# Designing a minibinder for a Nocardia NTP transferase domain

How does a small protein grip a surface that mixes oily tryptophans with serines and charged side chains? Burying hydrophobic groups is favorable, but polar groups stripped of water need new partners. That is the problem at this site on an NTP transferase domain-containing protein from Nocardia.

Every structure and binding verdict here is computed, not measured.

The target sequence: MNPERCDGIVLAAGAGRRYGMPKVLAEGGAWLRTAVTALRAGGCERIFVVLGATGPARRAADGRWMVSESAGIALPADVRPVWTAEWEIGVSASMRAGLAAAAAPGISVPAGRTHGLGMEETAGHAAYQPTAPRIFDMRKTAVRNSDTETSLVRSSTMPGSAHPAGASAGADGSDGRGRDGAEILCGETGLAADGAGVMDGERAPAAFVAIMPVDTPDVGPEVVARVIAAARASESRLARAFFGTTPGHPVVLGREHWAGVRASADGNSGAGIYLRQRADMVCVTCDDLATGIDRDHPADGAL

The starting 70-residue binder: GEKMYMADLIKDEDGKVKKIKVTDVDNPSKYLILDEESVEKVFKKNGIENEKPEDYDKLQFTLLELAKLL

This is the structural model for those sequences.
């Protein structure tokens, strides 16, 4: 008996204006680690962390760019970062980016098959998963300098590890592709066709996704597991944690709901617009396990 | 407090980025420079037309990947 797979999404892209800093950085990253642990130990297989405001570079006052190698975030092991360029719109952009990443076919190849096959996405923008930027072979054109010598490091020969195929085929970002404008591949639409065209190991998306913000650190794996189980057992395949009468997180969405949430999310509203229309959502009581309090203000926590 | 780099986007008279120089802030004698052809290829592959606010999100990640080549 194999329960249907569930992936996890941590919404961590915001600037944290009321809190005073991006919440993904809170407590030295402890809130992020707690959310990832809750999702993983609660039953999620792949964990996506949606990032935005903590981007790795910014323009200095003189117009040059300051770049940080670490991007300012220590990510837990085995998470999949998803960077959204539109994080300032609000949580809706983060929700769309996370759901797009969860909907993308997985690549699980033993060897020889790399991700950078250029089909980063169907159409549109890097909304579903920002992969590492595609840096072509630099060994021919980059010049490194040493003050003590006139010789240059020549071909630190590039075996191809840093040569991702392009941002696909004119594909994604409306650059979709070989499957630009194609809705072909995904789990939600054509997959009923049997997957015969799927070439990689884990091609179908998970049946569920569990979504939570980074700022509810007392929500642990027992809450996550309960809400996932409720979604699996329900006809709607849709469940949300409640703390008292207050809706909270996680929200667990069967895959059939992902398109509707992506389409209805707007501004600072993530799944809430969609969920308010669903009388069949299971409201899962979690008061015995956690408070579900989000940390938004100095009165609630660190100043 | 991690490793820091400085990226300088060198433009022609029309404001088009022609070269990118990335320098290790802690060791300024370590740098790389992309020539015009390389900048064009990198920008095209990453969906960047030029240095404009609407491309800043893509630029920041592109500049990070260039810095990692140092």
């Amino acid at each position: 008996m194999n329960p249907e797979r569930c992936d996890g999404i941590v919404l961590a892209a915001g600037a944290g204006r009321r809190y005073g800093m991006p919440k993904v950085l809170a407590e030295g990253g402890a809130w992020l680690r707690t959310a990832v642990t809750a999702l993983r130990a609660g039953g999620c297989e792949r964990i996506f962390v949606v990032l935005g405001a903590t981007g790795p570079a910014r323009r200095a006052a003189d117009g040059r760019w300051m770049v940080s190698e670490s991007a300012g975030i220590a990510l837990p092991a085995d998470v999949r970062p998803v960077w959204t360029a539109e994080w300032e719109i609000g949580v809706s952009a983060s929700m769309r980016a996370g759901l797009a990443a969860a909907a993308a076919p997985g690549i699980s190849v033993p060897a020889g098959r790399t991700h950078g096959l250029g089909m980063e996405e169907t159409a549109g923008h890097a909304a579903y998963q920002p992969t590492a930027p595609r840096i072509f072979d630099m060994r021919k054109t980059a010049v490194r300098n040493s003050d003590t010598e006139t010789s240059l490091v020549r071909s630190s020969t590039m075996p191809g590890s840093a040569h991702p195929a392009g941002a696909s085929a004119g594909a994604d970002g409306s650059d979709g592709r070989g499957r630009d404008g194609a809705e072909i591949l995904c789990g939600e639409t054509g997959l009923a066709a049997d997957g015969a065209g799927v070439m990689d190991g884990e091609r179908a998306p998970a049946a569920f996704v569990a979504i939570m913000p980074v700022d509810t650190p007392d929500v642990g794996p027992e809450v996550v597991a309960r809400v996932i189980a409720a979604a699996r057992a329900s006809e709607s395949r849709l469940a949300r944690a409640f703390f008292g009468t207050t809706p909270g997180h996680p929200v667990v969405l069967g895959r059939e709901h992902w398109a509707g949430v992506r389409a209805s999310a707007d501004g600072n509203s993530g799944a809430g617009i969609y969920l308010r229309q669903r009388a069949d959502m299971v409201c899962v009581t979690c008061d015995d396990l956690a408070t579900g309090i989000d940390r938004d203000h100095p009165a609630d926590g660190a100043l | 407090g991690e490793k820091m780099y400085m990226a300088d986007l060198i433009k022609d008279e029309d404001g088009k980025v022609k070269k990118i120089k990335v320098t290790d802030v802690d060791n300024p004698s370590k740098y790389l420079i992309l020539d015009e052809e390389s900048v064009e290829k990198v920008f095209k592959k990453n969906g960047i037309e030029n240095e404009k606010p609407e491309d800043y999100d893509k630029l920041q990640f592109t500049l990070l990947e260039l810095a990692k080549l140092l």

Each variant is compared with the working design, the best so far.

## 1. What do Leu32Tyr and Val42Ile do?

Binder Leu32, in the third strand, grazes target Val143 and Arg144, while Val42, in the first helix, packs against target Ile135. Computed binding holds level, and neither substitution stays. The pose shifts and the binder loses Ile135, suggesting that this contact is dispensable.

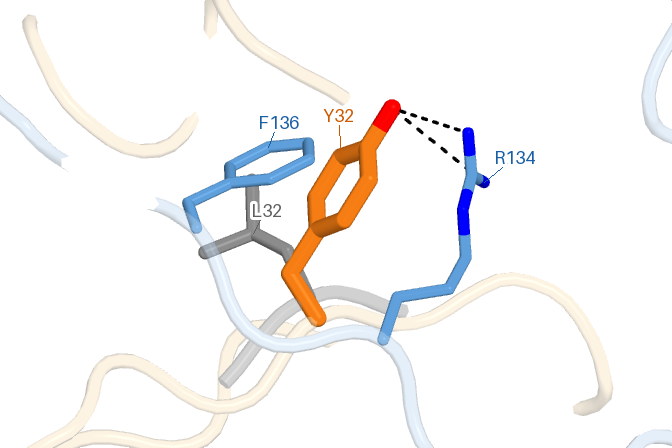
Leu32Tyr near target Arg134 and Phe136, with the old side chain gray, the new one orange and target residues blue. Only one of the repeated predictions is pictured each time, with dashes for its possible hydrogen bonds; only those that persist from model to model count as bonds in the text.

## 2. How do Glu2Asp and Val42Leu fare?

Binder Glu2, in a loop, rests against target Ser70, and Val42 against target Ile135. Predicted affinity increases, and both substitutions enter the working design. In a new pose, Asp2 hydrogen-bonds to target Ser68 and Ser70, including the Ser70 backbone. Leu42 has no lasting contact, making aspartate the likelier contributor, though this pair cannot establish that.

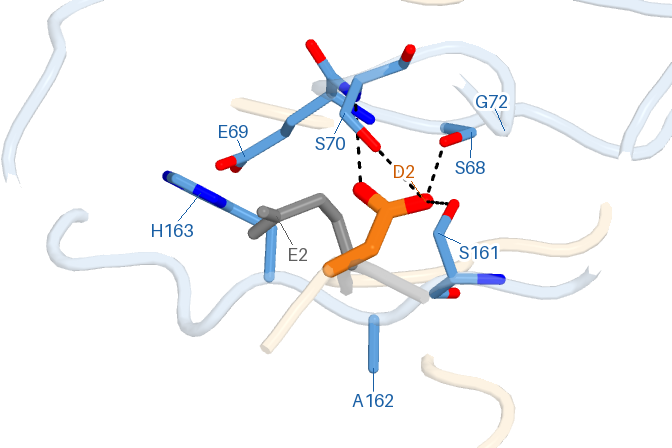
Glu2Asp beside target Ser68, Glu69 and Ser70.

## 3. What comes of Ile33Met, Ser38Tyr and Asp57Glu?

Binder Ile33 and Ser38 now lack steady contacts, and Asp57, in the second helix, sits near the like-charged target Glu88. The predicted effect is neutral, so the working design stands. Met33 finds no partner, and Tyr38 brushes target Asp137. Glu57 hydrogen-bonds to target Trp87, but the possible repulsion from Glu88 remains.

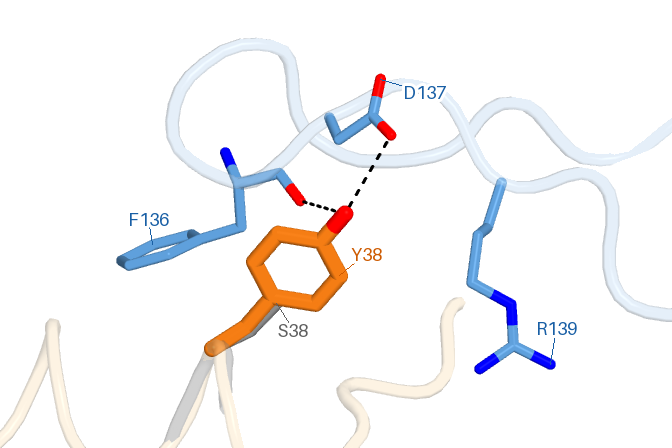
Ser38Tyr near target Phe136, Asp137 and Arg139.

## 4. What about Lys3Arg, Asp57Gly and Phe61Leu?

Binder Lys3 pairs backbones with target Glu69, Asp57 neighbors target Glu88, and Phe61 lies against target Gly52, Pro56, Trp83, Thr84 and Ala85. Computed binding barely moves, and nothing is kept. In a different pose, Arg3 loses the pairing, Gly57 removes the like charge, and Leu61 retains all but Gly52. Gains and losses may cancel.

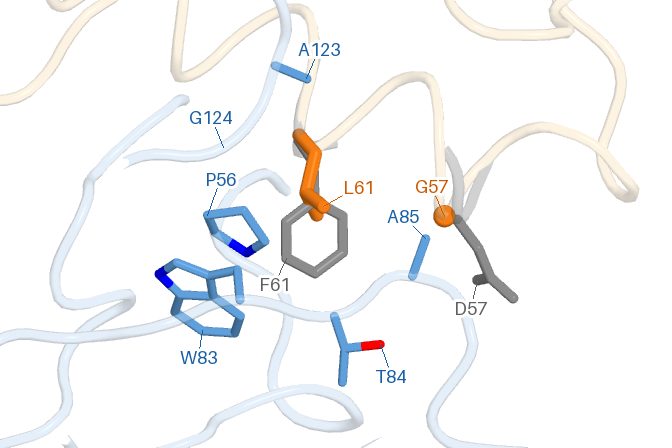
Phe61Leu and Asp57Gly with target Pro56, Trp83, Thr84 and Ala85.

## 5. What does Gln60Pro change?

Binder Gln60, in the second helix, packs against target Pro56, Ala57 and Trp65 and hydrogen-bonds to the Ala57 backbone. The modelled interaction gets far weaker. Pro60 touches target Ala57, Trp65 and Trp83 in another pose but cannot donate a hydrogen bond. That loss probably matters, and proline may also distort the helix.

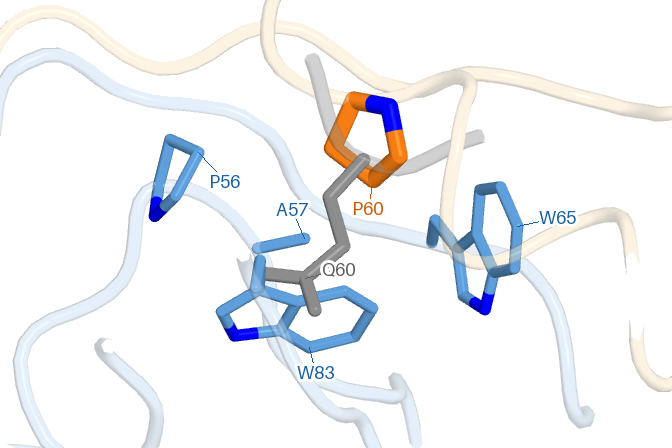
Gln60Pro among target Pro56, Ala57, Trp65 and Trp83.

## 6. What happens with Asp2Glu?

Binder Asp2 hydrogen-bonds to target Ser68 and Ser70. With glutamate restored, predicted affinity decreases. The pose changes, and Glu2 only skims target Ser68 and Glu69. The charge is identical, so this isolated reversal suggests that aspartate's shorter reach suits the serine loop.

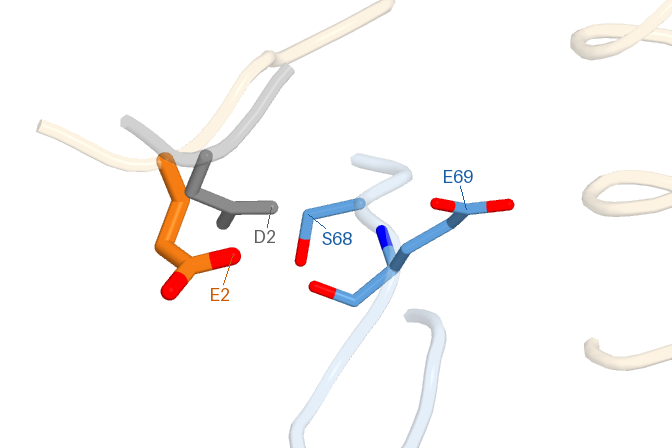
Asp2Glu beside target Ser68 and Glu69.

## 7. How does Tyr5Phe compare?

Binder Tyr5, in the first strand, packs and pairs backbones with target Val67 and hydrogen-bonds to target Glu69. Computed binding is essentially unchanged, and tyrosine stays. Phe5 keeps only the backbone pairing, so the hydroxyl appears optional.

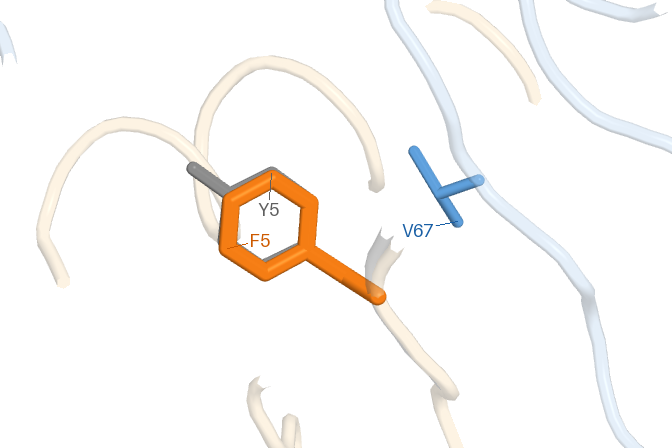
Tyr5Phe next to target Val67.

## 8. What follows from Ile33Met, Glu51Pro and Asp57Glu?

Binder Ile33 has no steady partner, and Asp57 sits near target Glu88. Glu51, in a loop, forms a salt bridge with target Arg59 and a hydrogen bond with target Trp65. The predicted effect is positive, and all three substitutions carry forward.

In the new pose, Glu57 packs against Trp65, while Met33 and Pro51 make no lasting contact. Proline might stiffen its loop, or the new packing might help, but neither is tested alone.

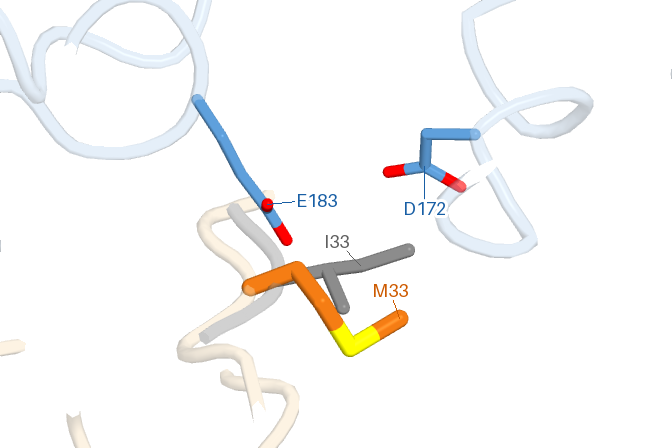
Ile33Met with target Asp172 and Glu183.

## 9. Where do Lys45Glu, Gln60Leu and Leu69Glu lead?

Binder Lys45 and Leu69 lack stable contacts, whereas Gln60 touches target Gly55 and Pro56 and bonds to the target's Ala57 backbone. Computed binding goes down sharply, and no reliable pose emerges. Leucine cannot make glutamine's hydrogen bond, but the added negative charges could also be responsible.

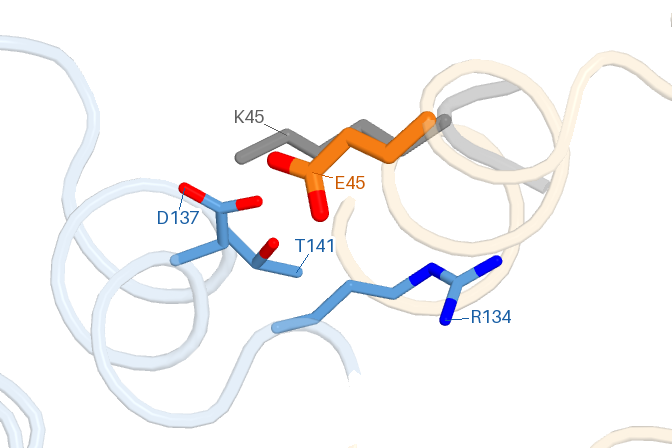
Lys45Glu, laid onto the earlier pose, near target Arg134, Asp137 and Thr141.

## 10. What do Tyr5Asp, Asp35Glu and Glu65Lys bring?

Binder Tyr5 pairs with and packs against target Val67, while the binder's Asp35 and Glu65 hold nothing steadily. Predicted affinity decreases steeply, leaving the pose uncertain. Unlike phenylalanine, aspartate is a poor strand former and may unsettle the pairing, though its companions remain suspects.

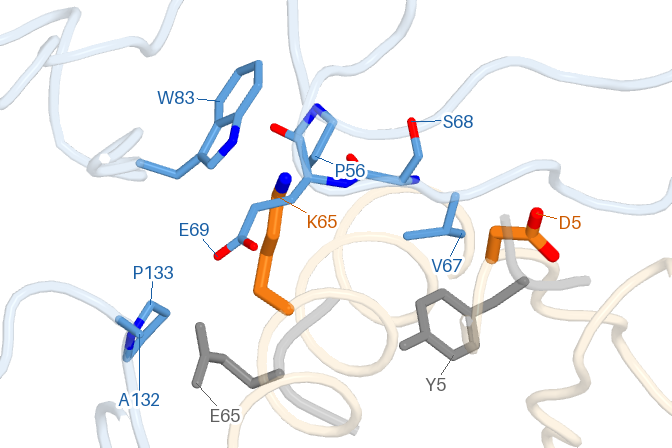
Tyr5Asp and Glu65Lys, laid onto the earlier pose, with target Val67, Glu69 and Pro133.

## 11. How do Met6Leu and Leu42Asp turn out?

Binder Met6, in the first strand, lies against target Arg64 and Met66, and Leu42 has no regular partner. The modelled interaction gets much weaker. In an altered pose, Leu6 keeps only Arg64, and Asp42 makes no steady contact. Losing Met66 may hurt, as may placing a charge at a hydrophobic helix position.

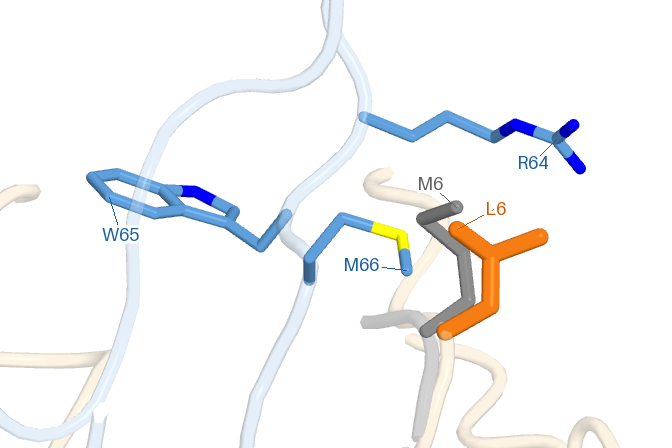
Met6Leu beside target Arg64, Trp65 and Met66.

## 12. What does Ser38Tyr do alone?

Binder Ser38, in the first helix, just reaches target Thr141. The predicted effect is strongly negative. Tyr38 packs against target Thr131 and Pro133 in a different pose. Variant 3 tolerated this substitution, so its cost seems to depend on the surrounding sequence, and the new contacts do not explain it.

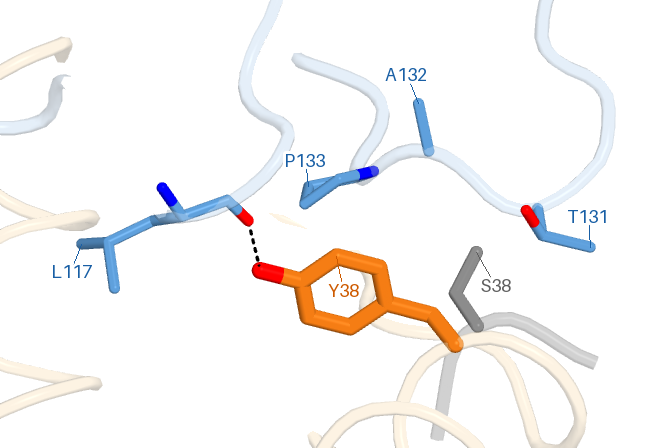
Ser38Tyr near target Thr131, Ala132 and Pro133.

## 13. What is the effect of Leu42Val?

Binder Leu42 has no steady contact with the target. Computed binding goes up with the original valine, which rejoins the working design. The pose shifts, but Val42 has no firm partner either. The benefit may be indirect, through the binder's own packing.

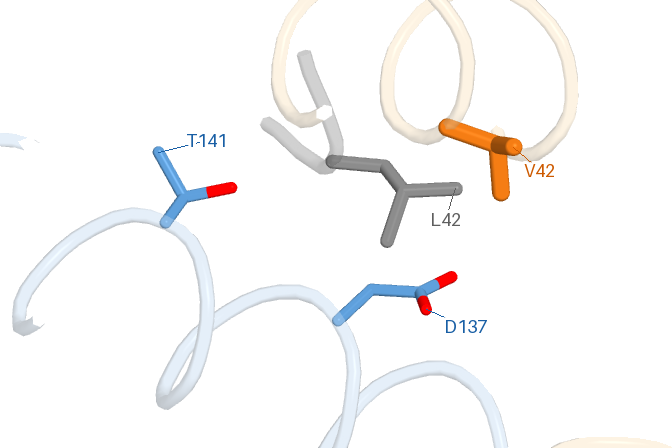
Leu42Val near target Asp137 and Thr141.

## 14. What results from Lys45Gln and Gln60Arg?

Binder Lys45 brushes target Arg134, and Gln60 holds target Gly55, Pro56 and the Ala57 backbone. Predicted affinity decreases. Gln45 has no stable contact, while Arg60 packs against target Ala57 and Trp65 without the hydrogen bond. This echoes variant 5, although Gln45 could contribute.

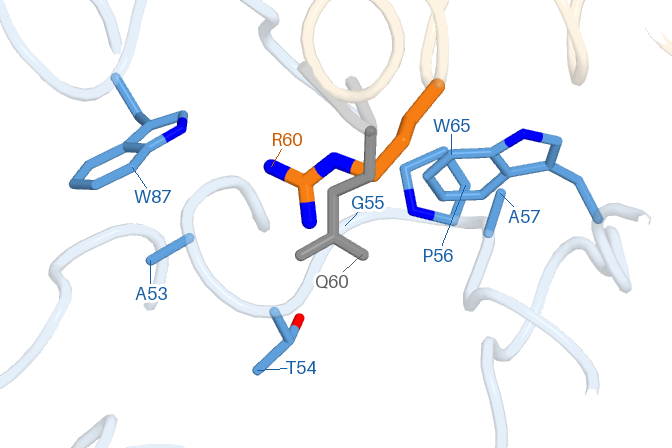
Gln60Arg among target Gly55, Pro56, Ala57 and Trp65.

## 15. How do Ala7Lys and Tyr31Phe play out?

Binder Ala7, in the first strand, pairs backbones with target Trp65, while Tyr31, in the third, has no lasting partner. Computed binding goes down a long way, and the model settles on no dependable pose. Lysine may crowd the strand pairing or the binder's core, but the two substitutions cannot be separated.

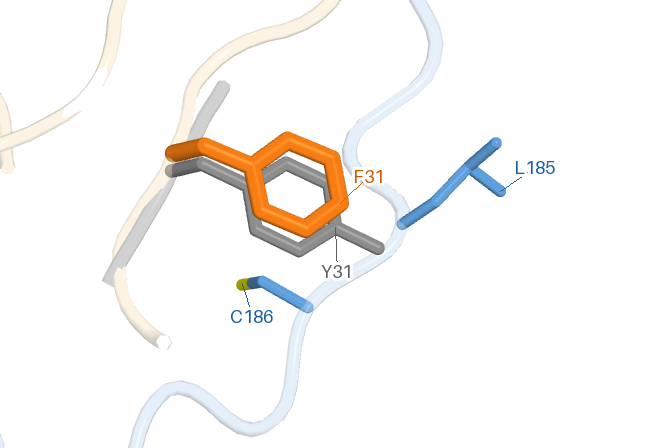
Tyr31Phe, laid onto the earlier pose, with target Leu185 and Cys186.

## 16. What difference does Asn46Glu make?

Binder Asn46, in the first helix, makes no consistent target contact. The modelled interaction gets weaker. The pose shifts and Glu46 also lacks a partner, so the contacts leave this result unexplained.

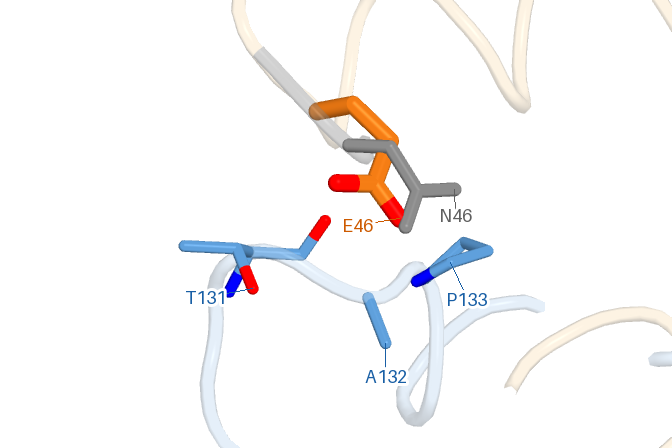
Asn46Glu near target Thr131, Ala132 and Pro133.

## 17. What about Met6Ser, Met33Glu and Glu57Ser?

Binder Met6 touches target Arg64 and Met66, Met33 has no steady partner, and Glu57 rests on target Trp65. Predicted affinity stays about the same, and none is adopted. Ser6 retains Met66, Ser57 retains Trp65, and Glu33 remains unengaged, while binder Tyr5 loses its packing on target Val67. Small side chains apparently suffice at positions 6 and 57.

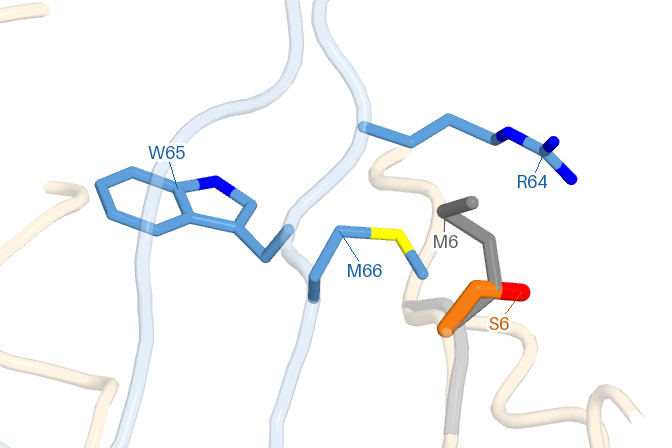
Met6Ser beside target Arg64, Trp65 and Met66.

## What this target wants from a binder

The best design is variant 13, carrying Glu2Asp, Ile33Met, Glu51Pro and Asp57Glu. Its predicted binding is far stronger than the starting binder's, and its interface is modelled with confidence.

Its sequence: GDKMYMADLIKDEDGKVKKIKVTDVDNPSKYLMLDEESVEKVFKKNGIENPKPEDYEKLQFTLLELAKLL

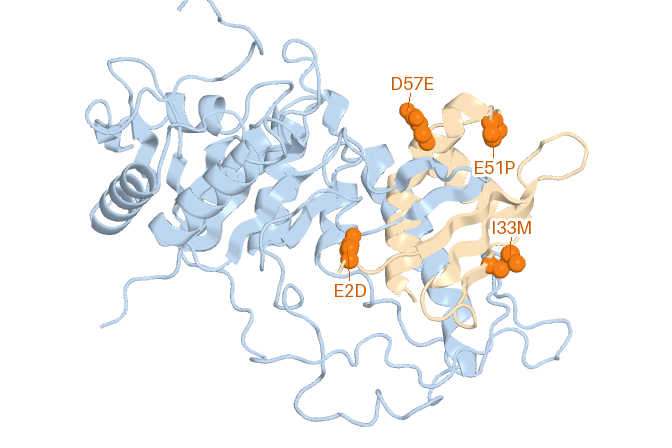
The final complex, with the target pale blue, the binder pale orange and side chains that differ from the start as orange spheres.

The predictions favor a binder strand that pairs with the target's, through Tyr5 to Val67 and Ala7 to Trp65. Binder Met4, Met6 and Asp8 add packing along target Arg64, Met66 and Ser68. Either tyrosine or phenylalanine serves at position 5, and the short Asp2 suits the target's serine loop.

On the binder's second helix, the predictions favor Gln60 for its hydrogen bond to the target's Ala57 backbone. Hydrophobic Phe61 and Leu64 cover target Pro56 and Trp83, Glu57 and Leu63 meet target Trp65, and Lys68 forms a salt bridge with target Glu69. Away from the interface, valine beats leucine at binder position 42.

In this binder, the models argue against Glu2, Pro60, Tyr38 and Glu46. Other replacements for Gln60, and charges at positions 5, 7 or 42, also look risky, though those were only tried alongside other substitutions.